# Swap by swap: a minibinder for an L7Ae-family ribosomal protein

The target was a ribosomal L7Ae/L30e/S12e/Gadd45 family protein from Candidatus Parvarchaeota, possibly a single domain of it.

Target sequence: MEEKAKERLTEKIKKNEVVIGLNETVKAAKAGKIDTVVYANNLTDEIIRKLSALPVDKVEYEKDSEALSILCGKSFKVAVVGFKK

Starting binder sequence: SSLQERIDNAADFILKQDGSKPSVRPFVIKSARIAKKKGPPAIEEIVKYYKNEAGEEAAEAFRELVELA

Folding the sequences together gives this model.
């Protein structure tokens, strides 16, 4: 059963079960600490390259990185969020 | 539509070959669209990834997906 990314993000953020940002998420994924990445809908070549190599589930957030940053409560753009195992 | 079905089928086949969940489908399709826009070097980089990680059939399916996207 597929859930909307926003609902999963809101729940994970509320529980403090997220890693914020592309580089931190990639690092955590390589350490085996996350099972899912959520990415903003305005993907770039760099993000695709880095996420493609990760053995994790990949879920699209329906809005862009500015909207994702607002959802995460950050003053900087957030392209990727990782879900902790 | 017939075209959308072909796109979805190619993406789903790739997902099956590399063991990915259905939620990865939009990522794969968007990757193909971006690779098509960037041109052959970007396409070949991802094709090489699929060939090495999931086999030649997955790599061929990605080429088809790029063509359809």
């Amino acid at each position: 059963m597929e859930e909307k990314a926003k609902e999963r993000l809101t729940e994970k953020i509320k529980k403090n079960e997220v890693v914020i940002g592309l580089n931190e998420t990639v690092k955590a994924a390589k350490a085996g600490k996350i099972d899912t990445v959520v990415y903003a809908n305005n993907l770039t070549d760099e993000i695709i390259r880095k996420l493609s190599a990760l053995p994790v589930d990949k879920v699209e957030y329906e809005k862009d990185s500015e909207a994702l940053s607002i959802l995460c409560g950050k003053s900087f753009k957030v392209a990727v969020v990782g879900f902790k195992k | 539509s017939s075209l959308q079905e072909r796109i979805d089928n190619a993406a789903d086949f790739i997902l099956k070959q590399d063991g990915s969940k259905p939620s990865v489908r939009p990522f794969v399709i968007k990757s193909a669209r971006i690779a098509k826009k960037k041109g052959p070097p970007a396409i070949e980089e991802i094709v090489k990834y699929y060939k090495n990680e999931a086999g030649e059939e997955a790599a061929e399916a990605f080429r088809e997906l790029v063509e359809l996207a």

All structures and binding outcomes here were computed, and none was checked by experiment.

## 1. K38→D

K38→D was predicted to bind worse than the starting design, which remained the running best. The swap reversed a charge in the binder's second helix. Neither version could be placed reliably on the target, so no contact explained the drop.

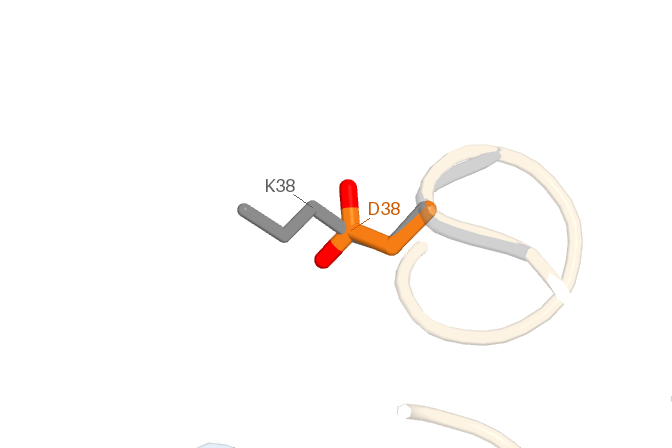
K38→D, with the old binder laid onto the new pose and no target residue near enough to draw; close-ups show old side chains in gray, new ones in orange and target residues in blue. These views use one predicted model apiece and draw its polar contacts as dashes; some don't hold up in repeat predictions, and the text doesn't count them.

## 2. K30→S + I34→D

The pair K30→S + I34→D ranked lower than the start. Helix 2 lost a positive charge and traded a hydrophobic side chain for an acidic one. With the docking still uncertain, neither swap could be singled out.

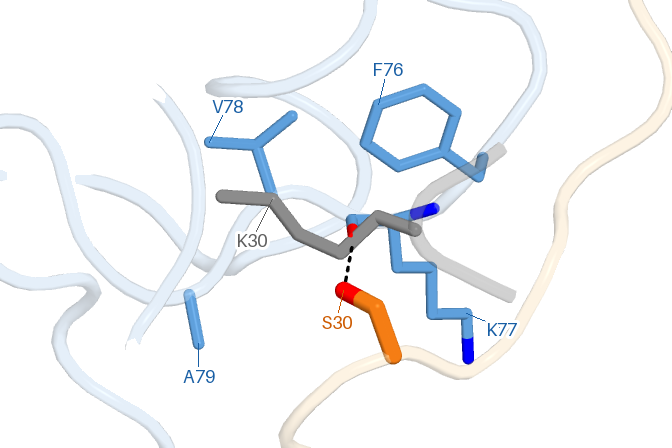
K30→S near target F76, K77, V78 and A79, with the old binder laid onto the new pose.

## 3. V24→A + K30→A

V24→A + K30→A gave a poorer predicted binder than the start. Both helix 2 side chains shrank to methyl groups, and there was no trustworthy complex to show why that hurt.

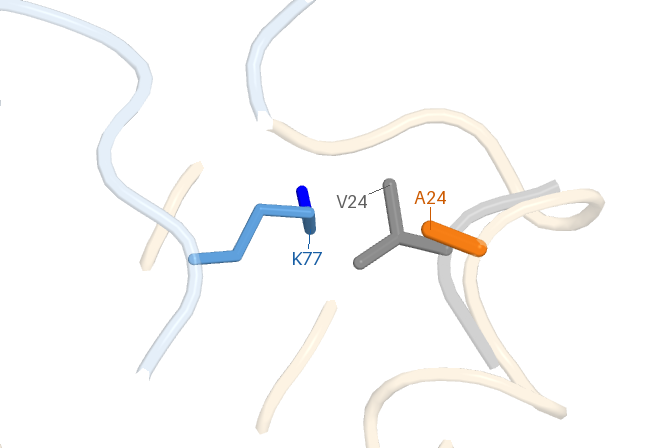
V24→A near target K77, with the old binder superimposed on the new pose.

## 4. F27→Y + I34→V

With F27→Y + I34→V, the design was expected to be a weaker binder than the start. One swap added a hydroxyl to an aromatic ring, and the other shortened a branched side chain. The binder's placement stayed unresolved.

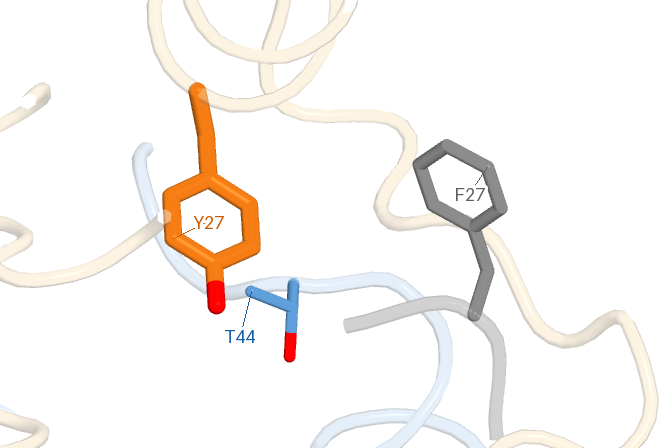
F27→Y near target T44, with the old binder laid onto the new pose.

## 5. F27→Y

F27→Y alone also ranked lower than the start. The added hydroxyl was therefore unfavorable even with the binder's I34 intact, although no dependable contacts were available to explain it.

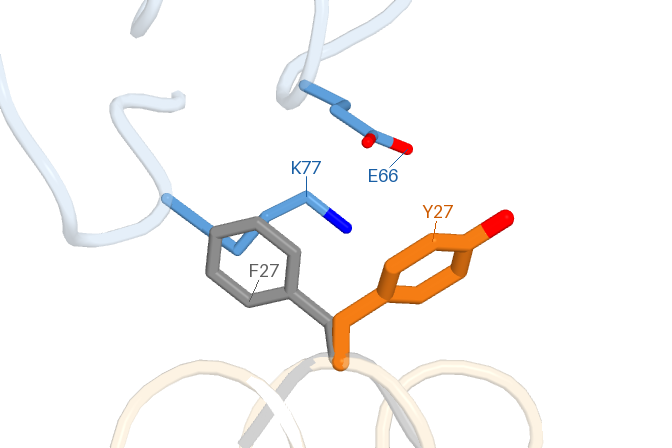
F27→Y near target E66 and K77, with the old binder overlaid on the new pose.

## 6. V24→A

V24→A ranked about level with the start and was not kept. This design did settle on the target, with its A24 resting against target K58. Since V24→A was neutral alone, the loss in design 3 probably came from removing the binder's K30.

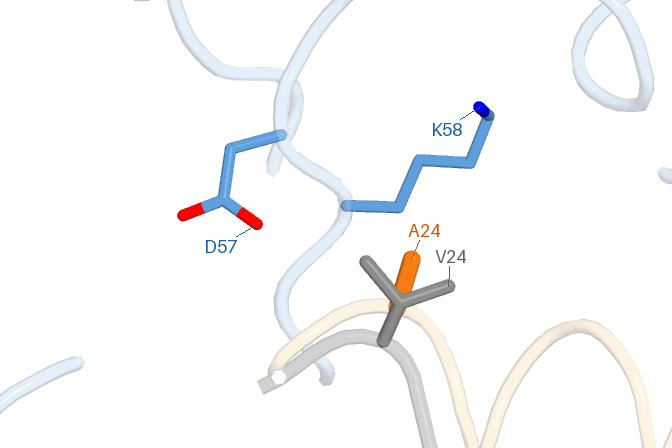
V24→A beside target D57 and K58.

## 7. F27→P

F27→P was predicted to bind worse than the start. Proline removed the aromatic ring and may have distorted helix 2, but there was no reliable interface against which to check either idea.

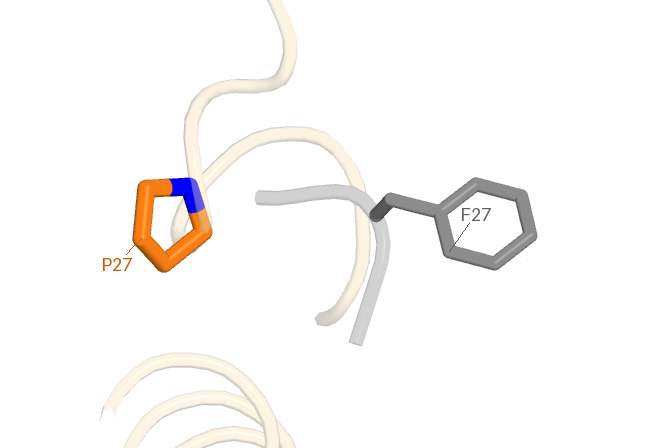
F27→P, with the old binder laid onto the new pose and no target residue within drawing range.

## 8. P26→W + E45→W

P26→W + E45→W left predicted binding essentially unchanged, so the start remained the running best. Where the start had no defined contacts, the binder's W26 lay against target E60 and hydrogen-bonded to it, while W45 leaned on target R49. Visible contacts alone did not make a higher-ranking design.

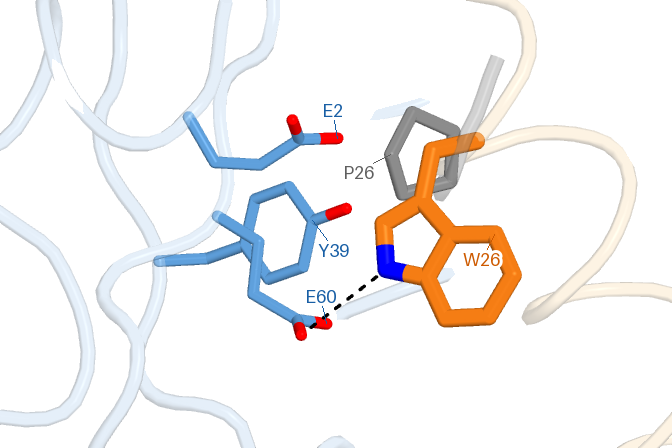
P26→W with target E2, Y39 and E60.

## 9. K21→P + E53→R

K21→P + E53→R was predicted to bind far better and became the running best. Unlike the start, it had a well-defined position on the target. The binder's P21, in a loop, rested on target D57. Its R53, in helix 3, hydrogen-bonded to the backbone of target S52 and packed against P55, despite lying near the positive K58.

Arginine can donate hydrogen bonds to backbone carbonyls, which a charged glutamate cannot, and proline can stiffen a loop. Either might have helped, and this design did not separate them.

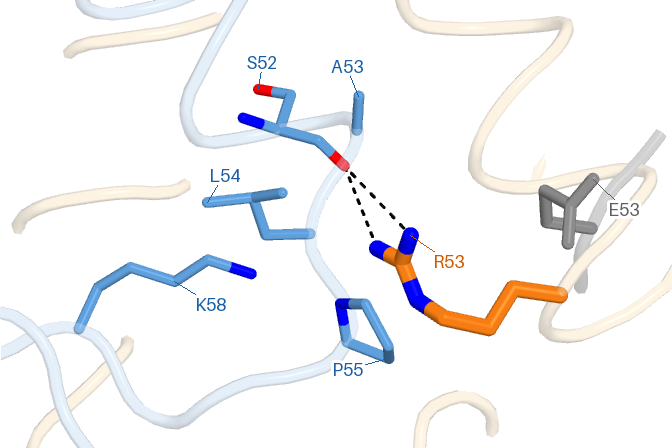
E53→R with target S52, A53, L54, P55 and K58.

## 10. P26→G

P26→G ranked far lower than the running best, design 9. The binder's P26 had only grazed target Y39 and E60, yet with glycine the docking became uncertain. Such light contacts hardly explained the loss; flexible glycine may instead have loosened the early part of helix 2.

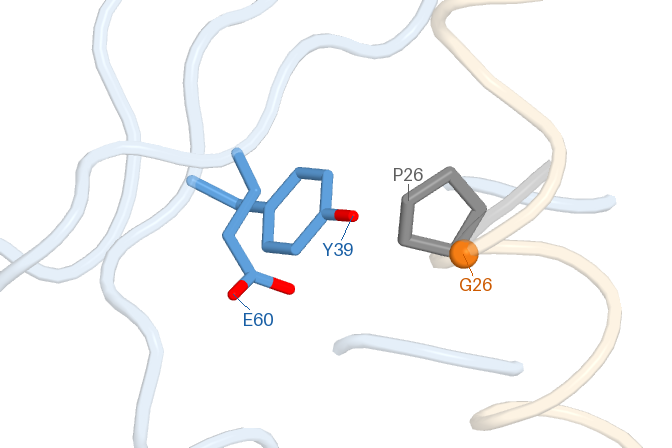
P26→G near target Y39 and E60, with the variant laid onto the earlier pose.

## 11. F27→W + R53→A

F27→W + R53→A produced a much poorer predicted binder than design 9. The binder's F27 had nestled among target Y39, I48, L51, S52 and K58, with its backbone hydrogen-bonded to Y39. After the swaps, no reliable placement remained. Tryptophan may have been too large for that site, and alanine could not supply R53's side-chain hydrogen bond, but their shares of the loss were unknown.

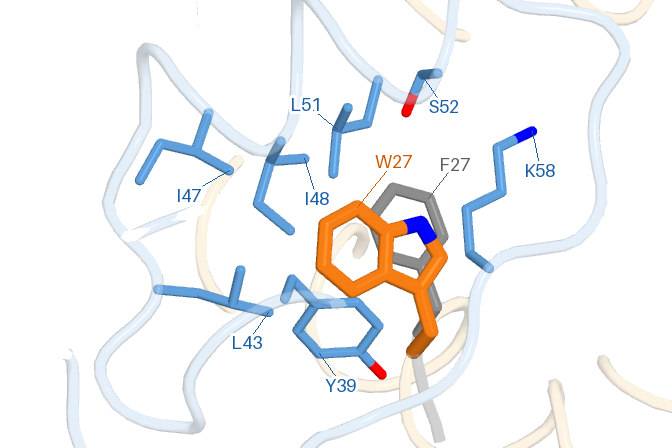
F27→W among target Y39, L43, I48, L51, S52 and K58, with the variant overlaid on the earlier pose.

## 12. L3→R

L3→R was expected to make a stronger binder than design 9, and it was carried forward in the new running best. Neither leucine nor arginine at this helix 1 position touched the target consistently. Elsewhere, the binder's V24 gained packing against target D57, and its I46 against target I48. The effect seemed indirect, perhaps through overall charge or a small shift of the helices.

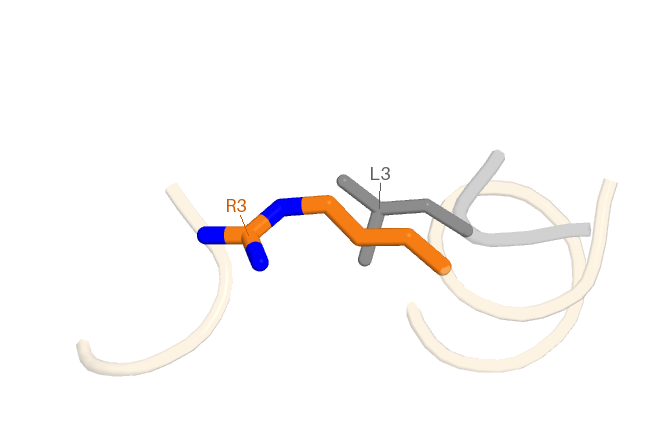
L3→R, with no target residue close enough to draw.

## 13. F27→W + K30→T

F27→W + K30→T was predicted to bind far worse than the running best, design 12, and lost its defined position. The binder's K30 had formed a salt bridge with target E60, packed against L43 and hydrogen-bonded to the backbone of N41. Short, uncharged threonine was unlikely to do all that. F27→W had now appeared in two large losses, which made it suspect, though it was not isolated in either.

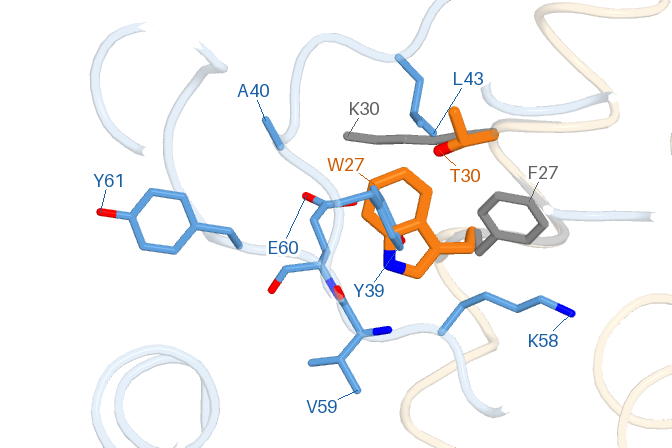
F27→W + K30→T near target Y39, L43, K58 and E60, with the variant laid onto the earlier pose.

## 14. I34→F + A42→R

The design carrying I34→F + A42→R ranked far below the running best. The binder's I34 had fitted against target L43, D45 and I48, while A42, in helix 3, had just brushed D45. Both replacements were bulkier, and the complex was no longer modelled with confidence. Crowding at either position could have outweighed any attraction between arginine and target D45.

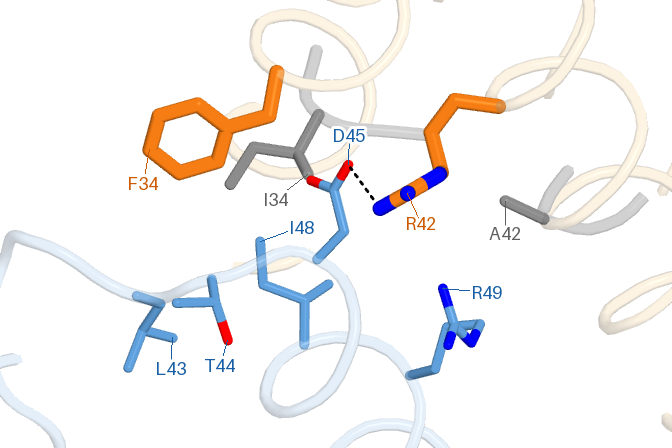
I34→F + A42→R with target L43, T44, D45, I48 and R49.

## 15. F27→L

F27→L was expected to be a much weaker binder than design 12, and its placement became unreliable. Leucine kept the position hydrophobic, so hydrophobicity alone was apparently insufficient. The site around target Y39, I48 and L51 probably favored the size and flat shape of a phenyl ring.

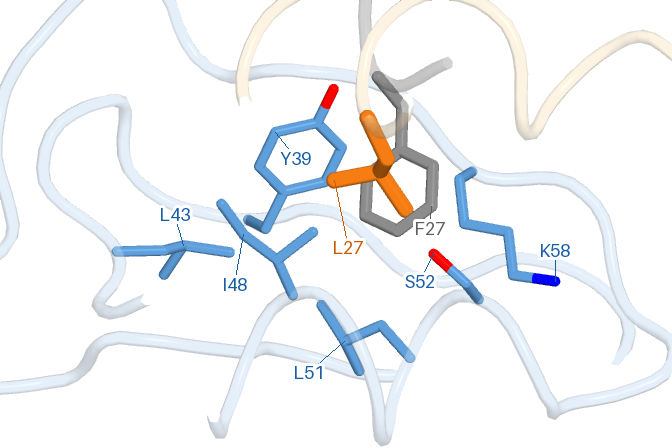
F27→L among target Y39, L43, I48, L51, S52 and K58.

## 16. V24→I

V24→I ranked far lower than the running best. The binder's V24 had sat against target D57 and K58, and one extra carbon left the docking unresolved. A tight space was a plausible reason, consistent with the smaller alanine being tolerated in design 6, albeit in the starting sequence.

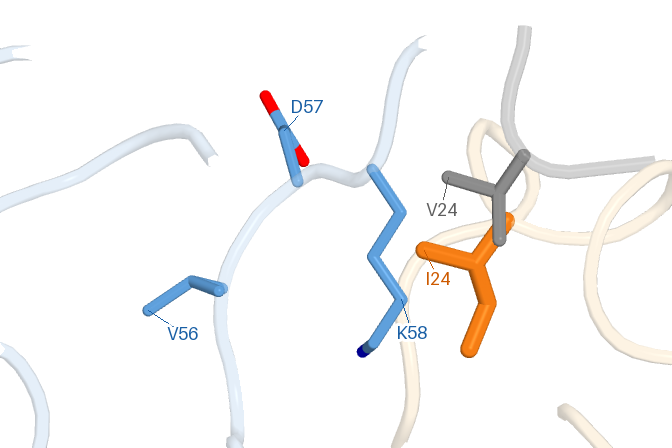
V24→I beside target V56, D57 and K58.

## 17. P21→K

P21→K gave a better predicted binder than design 12 and became the running best. The restored lysine packed against target D57, as proline had. The binder's S23 gained a hydrogen bond to D57, and its F27 reached target L43. Meanwhile, its K30 lost the hydrogen bond to target N41, and its R53 no longer sat close to the like charge of target K58.

A less constrained loop, or a positive charge near target D57, may have improved the fit. Proline was evidently unnecessary here, pointing to E53→R as the likely source of the gain in design 9.

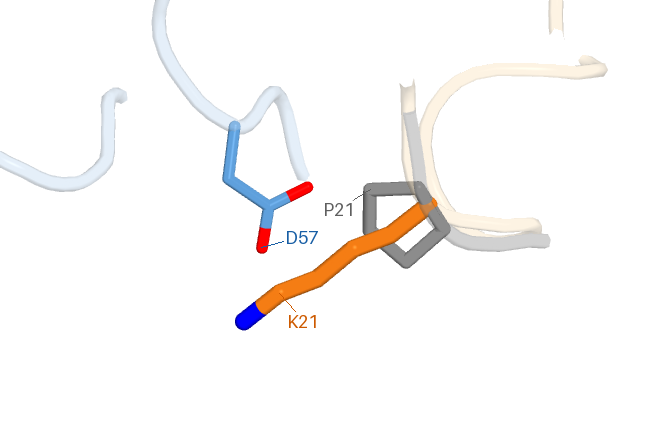
P21→K beside target D57.

## What this target wants from a binder

The overall best was design 17, which differed from the start only by L3→R + E53→R and was predicted to bind far better.

Final binder sequence: SSRQERIDNAADFILKQDGSKPSVRPFVIKSARIAKKKGPPAIEEIVKYYKNRAGEEAAEAFRELVELA

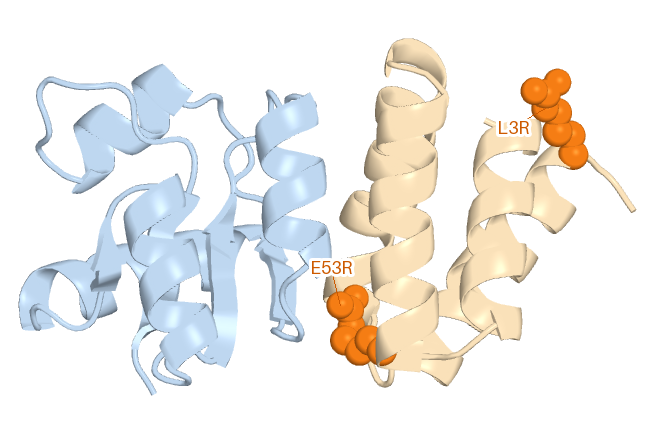
The final complex, with the target pale blue, the binder pale orange and the side chains changed by L3→R + E53→R as orange spheres.

The predictions favored an interface built on binder helices 2 and 3. At its center, phenylalanine at position 27 fitted among target Y39, L43, I48, L51, S52 and K58. Around it, the favored binder residues were a compact valine at 24 against target D57 and K58, a lysine at 30 paired with target E60, and an isoleucine at 34 against target L43, D45 and I48. Binder K21 and S23 engaged target D57, while binder S31 and K38 rested on target I48 and D45, respectively.

In helix 3, the predictions favored arginine at 53, a long hydrogen-bond donor that reached the backbone of target S52. Binder E45 formed a salt bridge with target R49, and binder I46 and Y49, neither of which was varied, together covered target I48, S52 and A53. Away from the interface, arginine was preferred to leucine at binder position 3.

The predictions argued against replacing the binder's F27, enlarging V24 or putting glycine at 26, and they preferred lysine to proline at 21. Aspartate at 38 was disfavored in the starting sequence. Every design that altered K30 or I34 also ranked lower, though those swaps always came with another, making that warning less certain.